Designing a minibinder against UreE

The target is UreE, a urease accessory protein from Paenibacillus, or possibly one domain of it.

Target sequence: MIIEKIVANLEQMEQSEIKKRHIEKVYLESAHLMKRIQRVKTDHGNELGIRLREPRDLVAGDVLYMDDKNMIVIDVLSDDLLVIKPRSIKEMGTIAHQLGNRHLPAQFEDDEMLVQYDYLVEELLQQLEIPYGREDRKVKQAFRHIGHSHE

The site is a surface of strands and neighbouring loops, with a short helical stretch alongside. The binder has 90 residues and three helices.

Starting binder: PSEAELVAYLQRRRAELVKRLERMIEEAAKRGLNEGAQNAAFFELLRILDGFEKEGLAEGTSREDIEEEIDKLNASFQAILAEQLRRQAQ

The two are predicted to dock like this:
């Protein structure tokens, strides 16, 4: 089966439409969300070819297939993250500037800056005395380097 | 180069390879390649990408090795499509 478009996303679906269907999952590492063309396997062992016609990334909760009783949905595996918790705009500006100069991709949620674990980044945070944690977390979208195009 | 730099390089080259090979299928389709042969070409593209990623991550692989492989893949895929069009026209 070849999937050429995303038909929905769970965040935009009514709960009644979700609950009436069995969910078959495709588990992807976050980096694989950037692959518009790829072979994937579901948690039921079904193999699929993804061939998105639009230049976009996959996103957590994307529905690859849907009928009256079943749907196939993207679920993202956890990343080992540094969750950076700056106490001020100055601290956020400082760390974002430092990591930007190193070309490290980042995501931002509320007051937090998320980056993939890197021991050099952890050492920098300790040097700067910026609060952070390390945790496994599912991100909604890939960590994409600035200026890199879609497939 | 660091391992992280090599991985980022591979991802960029993969994205470029995908665009080029997919464009070759589209051009063949415009020249009348039948749907069955187009689907077979797409599955061959998937096989190429799987092999490219696996070999690119193998120990001892250099950027020069990766660039040489890309050139071979582009040429061989183009030759496959050209042959399919030739056979279909007979």
């Amino acid at each position: 089966m070849i999937i050429e478009k995303i038909v929905a996303n769970l965040e935009q679906m009514e709960q009644s439409e979700i609950k009436k269907r069995h969910i078959e999952k495709v588990y992807l590492e976050s980096a694989h969300l950037m692959k518009r063309i790829q072979r994937v396997k579901t948690d039921h062992g079904n193999e699929l070819g993804i061939r998105l016609r639009e230049p976009r990334d996959l996103v957590a909760g994307d529905v690859l297939y849907m009928d009256d009783k079943n749907m196939i949905v993207i679920d993202v595996l956890s990343d080992d993250l540094l969750v950076i918790k700056p106490r001020s705009i100055k601290e956020m500006g400082t760390i974002a500037h430092q990591l930007g100069n190193r070309h490290l991709p980042a995501q931002f949620e509320d007051d937090e800056m998320l980056v993939q674990y890197d021991y050099l980044v952890e050492e920098l945070l300790q040097q700067l005395e910026i609060p952070y944690g390390r945790e496994d977390r599912k991100v909604k979208q890939a960590f994409r380097h600035i200026g890199h195009s879609h497939e | 180069p660091s391992e992280a730099e090599l991985v980022a390089y591979l991802q960029r080259r993969r994205a470029e390879l995908v665009k080029r090979l997919e464009r070759m299928i589209e051009e063949a389709a415009k020249r009348g390649l039948n749907e069955g042969a187009q689907n077979a070409a797409f599955f061959e593209l998937l096989r190429i990408l799987d092999g490219f990623e696996k070999e690119g991550l193998a120990e001892g692989t250099s950027r020069e090795d990766i660039e040489e492989e890309i050139d071979k893949l582009n040429a061989s895929f183009q030759a496959i499509l050209a042959e399919q069009l030739r056979r279909q026209a007979q």

Every structure here is predicted, and every binding outcome is computed from those models rather than measured. Each trial mutates the parent sequence, meaning the best binder so far.

Trial 1. Problem: Up, down, or flat: predicted binding after phenylalanine 42 to aspartate? Solution: Sharply down, by prediction. Phe42, on the binder's second helix, rests against the target's Ile2, Ile37 and Arg51, and the variant has no reliable docking position. A small, charged side chain probably cannot replace a ring covering this greasy patch, even with an arginine nearby.

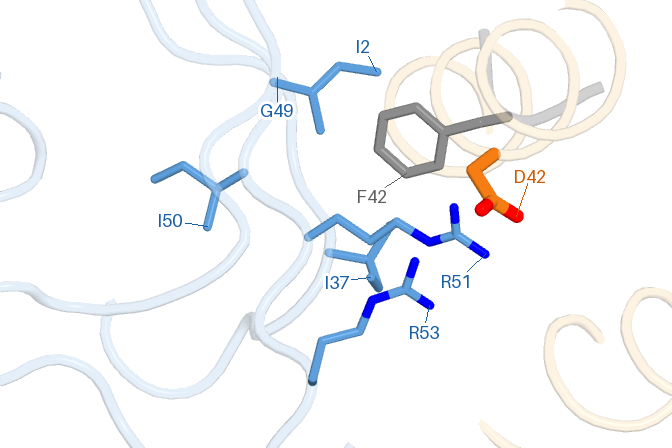
Phenylalanine 42 to aspartate on the parent's pose, with the old side chain gray, the new one orange, and target residues including Ile2, Ile37 and Arg51 blue. These views use one predicted model apiece and draw its polar contacts as dashes; the text counts only contacts that most of the models share.

Trial 2. Problem: Does glutamate 22 to valine cost us anything in modelled binding? Solution: Yes, a large loss is predicted. Glu22, on the binder's first helix, forms salt bridges with the target's Arg36 and Arg51. Valine cannot pair with either charge, which may explain why the complex becomes uncertain.

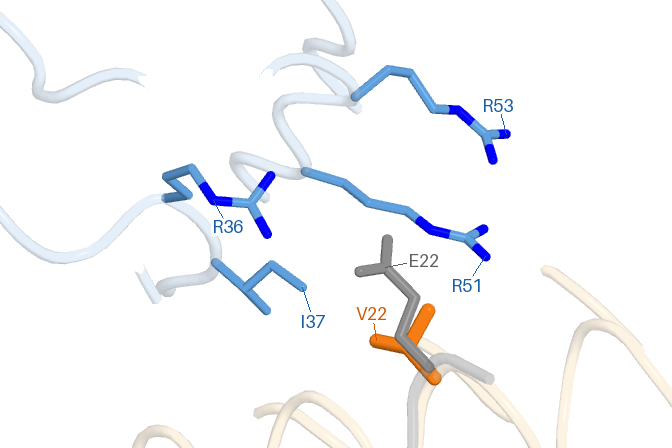
Glutamate 22 to valine, with the target's Arg36 and Arg51.

Trial 3. Problem: Assess whether arginine 63 to glutamine damages computed binding. Solution: It doesn't; predicted binding is about the same. Neither side chain, on the binder's third helix, makes steady contact with the target. The binder's Phe42 picks up the target's Gly49 without evident benefit, and the parent stays.

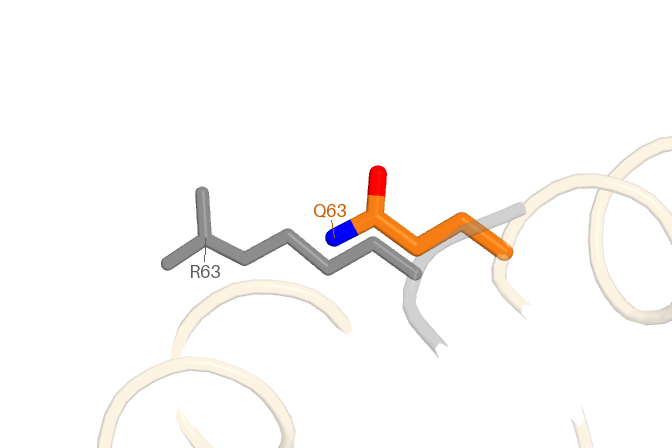
Arginine 63 to glutamine, with no target residue close enough to draw.

Trial 4. Problem: Is the glutamine 78 to glutamate variant worth synthesizing, judging by predicted affinity? Solution: Probably not; modelled binding looks unchanged. This third-helix position has no lasting target contact before or after, so the new charge apparently finds no partner. The mutation is set aside.

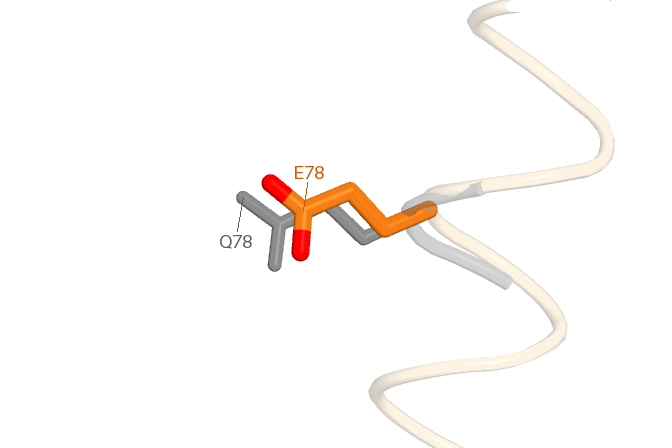
Glutamine 78 to glutamate, with no target residue in range.

Trial 5. Problem: Does modelled binding go up, down, or stay flat after arginine 14 to glutamate, valine 18 to threonine, isoleucine 25 to threonine and phenylalanine 43 to histidine? Solution: Far down in the prediction, with no dependable pose. In the parent, Arg14 hydrogen-bonds to the backbone of the target's Ile37, pairs with its Glu151 and lies against its like-charged Lys35. The binder's Val18 and Phe43 cover the target's Ile37 and Ile2 respectively, while Ile25 grazes its Arg51. Making three oily side chains more polar may hurt, but no mutation can be singled out.

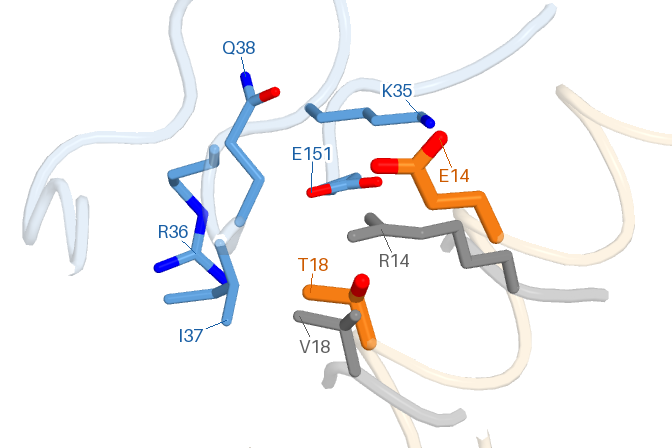
Arginine 14 to glutamate and valine 18 to threonine on the parent's pose, with the target's Lys35, Ile37 and Glu151.

Trial 6. Problem: Is there a computed binding cost to arginine 12 to glutamine, lysine 19 to tryptophan, glutamate 26 to arginine and asparagine 39 to tyrosine? Solution: Yes, a heavy one is predicted. The parent's Arg12 leans on the target's His148, and its Lys19 hydrogen-bonds to the target's Ser149 and His150 backbone. The binder's Glu26 and Asn39 only brush the target's Arg53 and Ile2. The variant cannot be placed with confidence; lost hydrogen bonds, added bulk and charge repulsion are all possible causes.

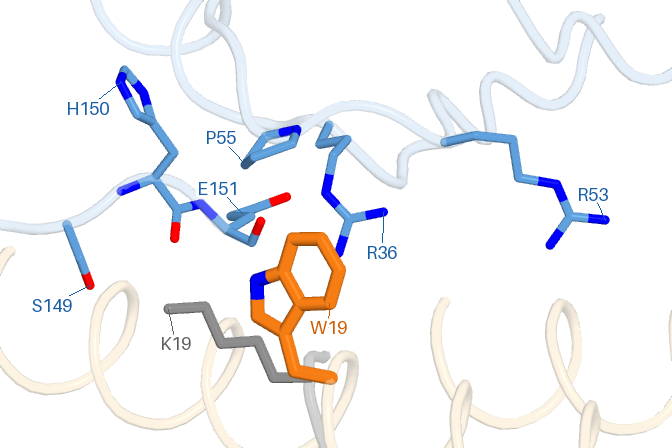
Lysine 19 to tryptophan on the parent's pose, with the target's Ser149, His150 and Glu151.

Trial 7. Problem: Assess whether asparagine 39 to histidine damages modelled binding. Solution: It does; predicted binding suffers. On the binder's second helix, Asn39 hardly reaches the target's Ile2, whereas histidine settles against it. The contacts do not explain the decline, but they show that more contact need not mean a better design.

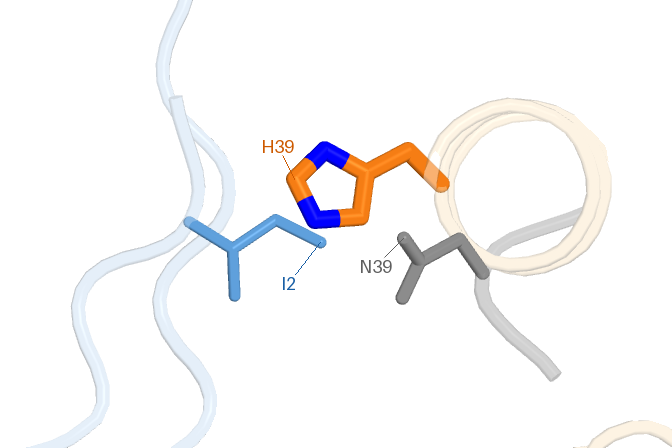
Asparagine 39 to histidine, with the target's Ile2.

Trial 8. Problem: Going by computed affinity, is it worth synthesizing a variant with leucine 6 to lysine, arginine 14 to alanine, leucine 45 to phenylalanine and asparagine 74 to histidine? Solution: Yes, likely; predicted binding improves, and this becomes the parent sequence. Binder position 6 stays clear of the target, and position 45 still only skims the target's Ile37. Ala14 gives up all of the arginine's contacts, including its close approach to the target's positive Lys35. The binder's His74 lies against the target's Ile37, where the asparagine had no steady contact. The pose shifts: the binder's Phe43 gains the target's Glu47, Leu48 and Gly49, while first-helix residues Val18, Lys19 and Glu22 lose contacts. Relieved repulsion and new packing may both help, but the credit belongs to the set.

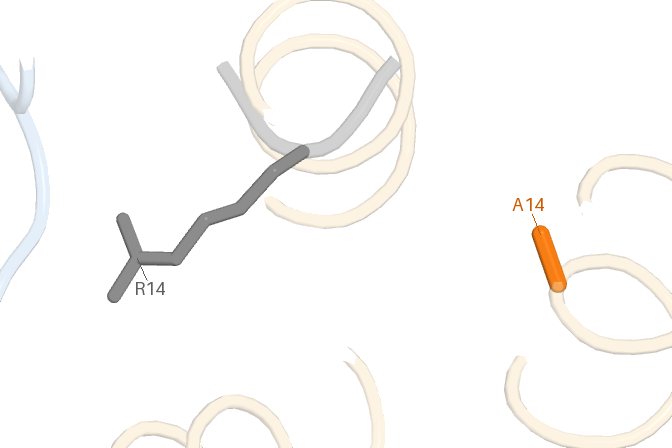
Arginine 14 to alanine, with the earlier binder laid onto the variant's pose and no target residue in range.

Trial 9. Problem: Up, down, or flat: predicted binding after phenylalanine 42 to methionine, phenylalanine 45 to leucine, leucine 46 to histidine and aspartate 50 to asparagine? Solution: Steeply down, as modelled, with no trustworthy pose. All four lie on the binder's second helix. Phe42 now covers the target's Ile2 and Arg51, Phe45 grazes its Ile37, Leu46 spans its Ile37, Gln38 and Arg39, and Asp50 pairs with that arginine. Altering this packing while removing a salt bridge probably asks too much, though the effects cannot be separated.

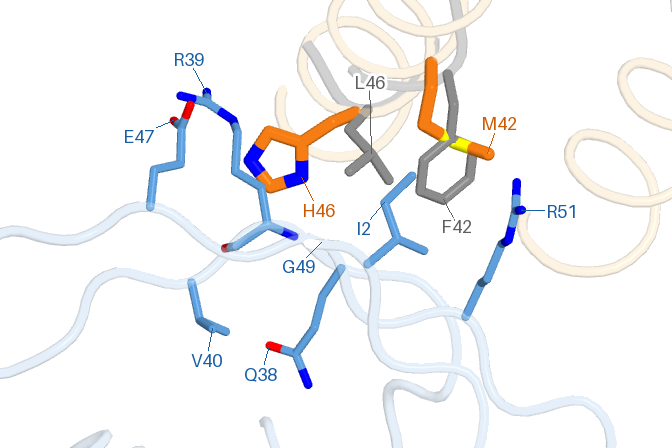
Leucine 46 to histidine and phenylalanine 42 to methionine on the parent's pose, with the target's Ile2, Gln38, Arg39 and Arg51.

Trial 10. Problem: Does glutamine 78 to glutamate cost us anything in the present parent? Solution: Yes, predicted binding weakens. Where glutamine has no steady contact, the binder's Glu78 forms salt bridges with the target's Arg51 and Arg53, and its Phe42 and Phe45 gain packing on the target's Ile37. However, the binder loses the Asp50 salt bridge to the target's Arg39, the Glu64 hydrogen bond to its His145 and the Phe43 contact with its Glu47. The new pairs seem to come at the expense of more useful ones.

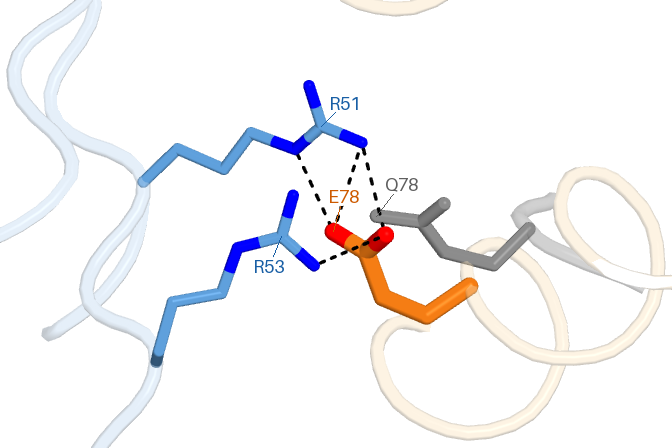
Glutamine 78 to glutamate, with the target's Arg51 and Arg53.

Trial 11. Problem: Assess whether leucine 46 to phenylalanine damages computed binding. Solution: It does, severely, according to the prediction. The binder's Leu46 fits against the target strand at Ile37, Gln38 and Arg39, and with phenylalanine no convincing complex emerges. Both side chains are hydrophobic, so size and shape probably matter here.

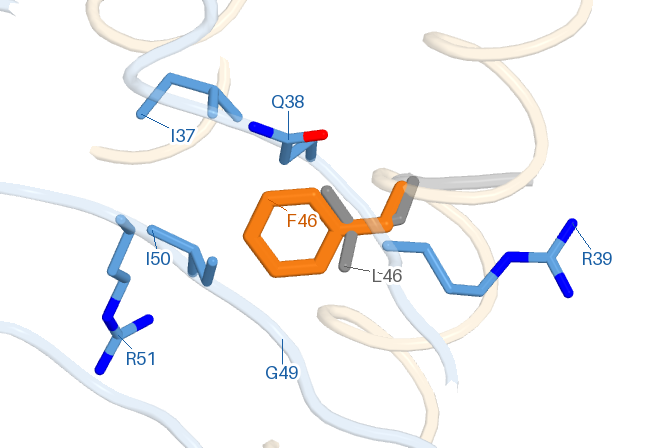
Leucine 46 to phenylalanine on the parent's pose, with the target's Ile37, Gln38 and Arg39.

Trial 12. Problem: Is the phenylalanine 42 to asparagine variant worth synthesizing on the strength of its modelled affinity? Solution: No, it is predicted to bind far worse. The binder's Asn42 still touches the target's Ile2 and hydrogen-bonds to its Arg51 instead of packing there. Nearby contacts rearrange, with the binder's Leu46 leaving the target's Ile37 and its Asn39 leaving Ile2. As with aspartate, a small polar group seems a poor substitute for the broad ring.

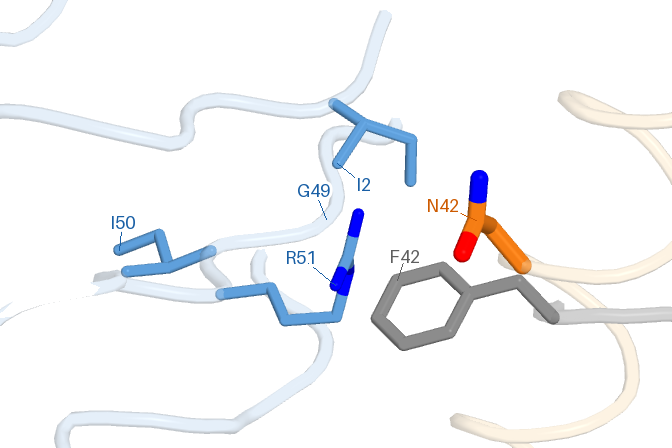
Phenylalanine 42 to asparagine, with the target's Ile2 and Arg51.

Trial 13. Problem: Is computed binding up, down, or flat after phenylalanine 42 to tyrosine, phenylalanine 43 to proline, glutamate 53 to leucine and isoleucine 70 to valine? Solution: Predicted binding is far down, and the placement is uncertain. The parent's two rings share the target's Ile2, with Phe43 also covering its Glu47 through Gly49. The binder's Glu53 pairs with the target's Lys35, and its Ile70 touches the target's Ile37. Proline can disrupt a helix and leucine cannot form a salt bridge, so this trial says little about tyrosine alone.

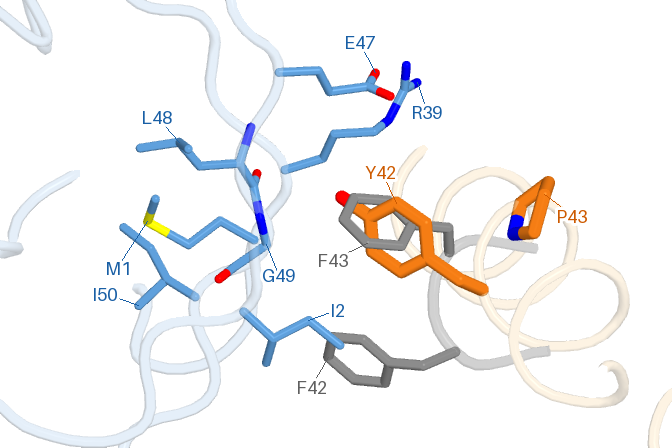
Phenylalanine 42 to tyrosine and phenylalanine 43 to proline on the parent's pose, with the target's Ile2, Glu47, Leu48 and Gly49.

Trial 14. Problem: Do glutamate 22 to aspartate, alanine 41 to leucine, arginine 63 to glutamate and histidine 74 to asparagine cost us any predicted binding? Solution: Yes, the computed loss is large, and no pose is reliable. The parent's Glu22 and Ala41 have no steady target contact. Its Arg63 now lies against the target's Ala31 and Met34, near Lys35, and its His74 covers the target's Ile37. Glutamate might be expected to suit that lysine, but any benefit is hidden in the combination. Losing the histidine's packing is one possible cause.

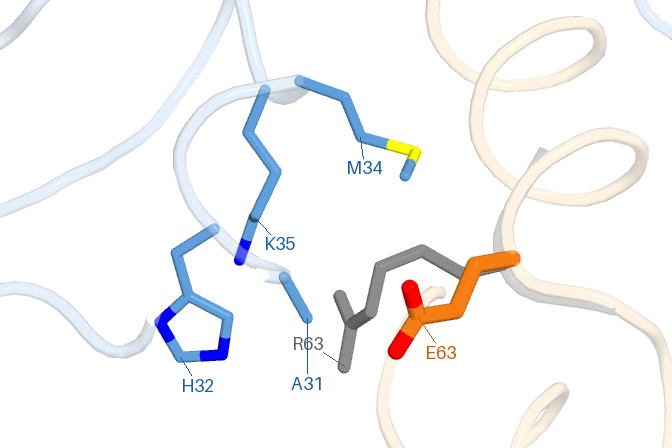
Arginine 63 to glutamate on the parent's pose, with the target's Ala31, Met34 and Lys35.

Trial 15. Problem: Assess whether arginine 63 to methionine damages predicted binding. Solution: It does; modelled binding suffers badly. Methionine removes the binder's positive charge beside the target's Lys35 and could in principle pack on its Ala31 and Met34, yet the variant finds no credible pose. The contacts do not say why, but removing the charge is evidently not enough.

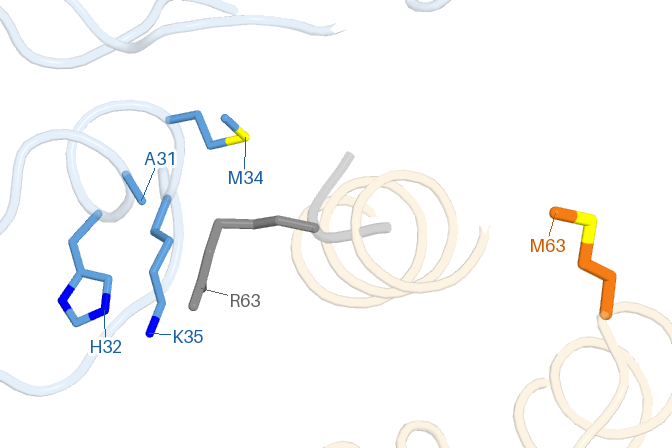
Arginine 63 to methionine on the parent's pose, with the target's Ala31, Met34 and Lys35.

Trial 16. Problem: Is a variant with phenylalanine 42 to alanine, leucine 46 to methionine, arginine 47 to alanine and glutamate 53 to alanine worth synthesizing if the goal is higher predicted affinity? Solution: No, it is expected to bind much worse, and its docking is unresolved. The binder loses the ring on the target's Ile2 and Arg51, the salt bridge to its Lys35 and a glancing contact with its Arg39, while the side chain on its Ile37 changes shape. Losing Phe42 is a plausible cause, given earlier trials, but is not isolated here.

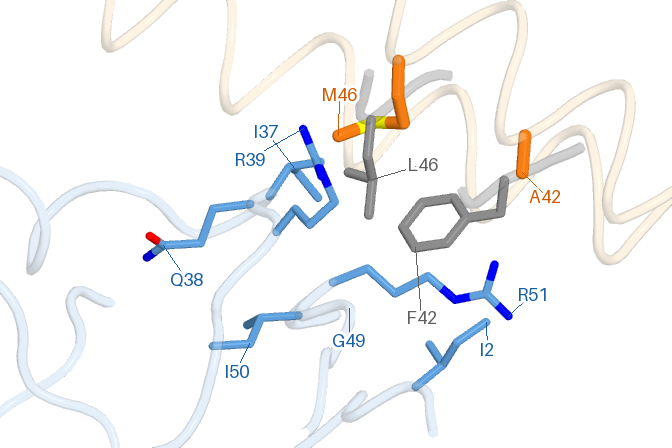
Leucine 46 to methionine and phenylalanine 42 to alanine on the parent's pose, with the target's Ile2, Ile37, Arg39 and Arg51.

Trial 17. Problem: Up, down, or flat: modelled binding after arginine 63 to glutamine in the present parent? Solution: Up, by prediction, and the mutation is kept. The binder's Gln63 retains contact with the target's Met34, leaves its Ala31 and no longer puts a positive charge beside its Lys35. That lysine gains a salt bridge with the binder's Glu67. Since methionine fares badly, the gain may depend on being polar as well as uncharged. The same mutation is neutral in trial 3, presumably because position 63 only engages the target after the pose shifts.

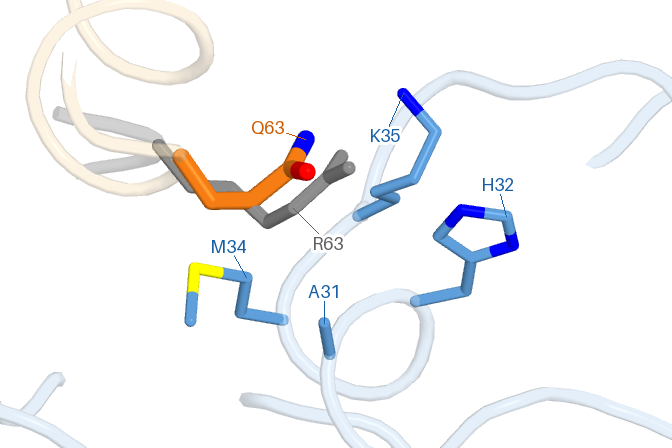
Arginine 63 to glutamine, with the target's Ala31, Met34 and Lys35.

The best design overall comes from trial 17 and carries leucine 6 to lysine, arginine 14 to alanine, leucine 45 to phenylalanine, arginine 63 to glutamine and asparagine 74 to histidine. It is predicted to bind far better than the starting binder, with a confidently modelled interface.

Final binder: PSEAEKVAYLQRRAAELVKRLERMIEEAAKRGLNEGAQNAAFFEFLRILDGFEKEGLAEGTSQEDIEEEIDKLHASFQAILAEQLRRQAQ

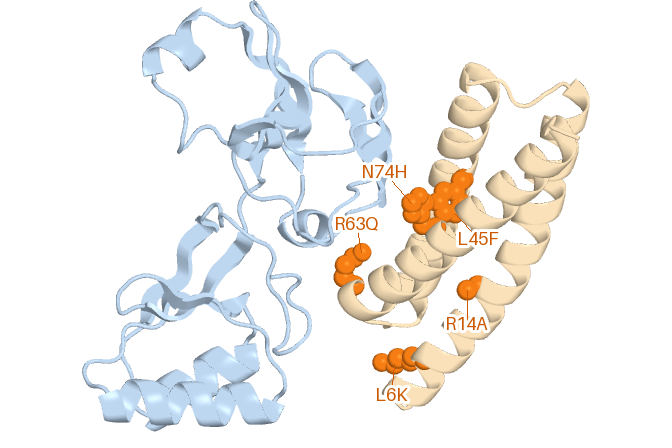
The final complex, with the target pale blue, the binder pale orange and side chains that differ from the start as orange spheres.

The predictions favor a hydrophobic centre on the binder's second helix: Phe42 over the target's Ile2, Ile37 and Arg51, Phe43 over its Ile2 and Glu47 through Gly49, and Leu46 along its Ile37 through Arg39. From the third helix, His74 adds cover on the target's Ile37, and polar, neutral Gln63 meets its Met34.

Around this centre, the preferred model places acidic binder residues opposite the target's basic ones: Asp50 with Arg39, Glu53 and Glu67 with Lys35, and Asp71 with Arg36. The binder's Glu64 also hydrogen-bonds to the target's His145. These pairs are not tested singly.

The predictions disfavor small polar residues at binder position 42, phenylalanine at 46, histidine at 39, methionine at 63 and, in the starting pose, valine at 22. They also argue against new salt bridges that displace existing contacts, as with glutamate at 78.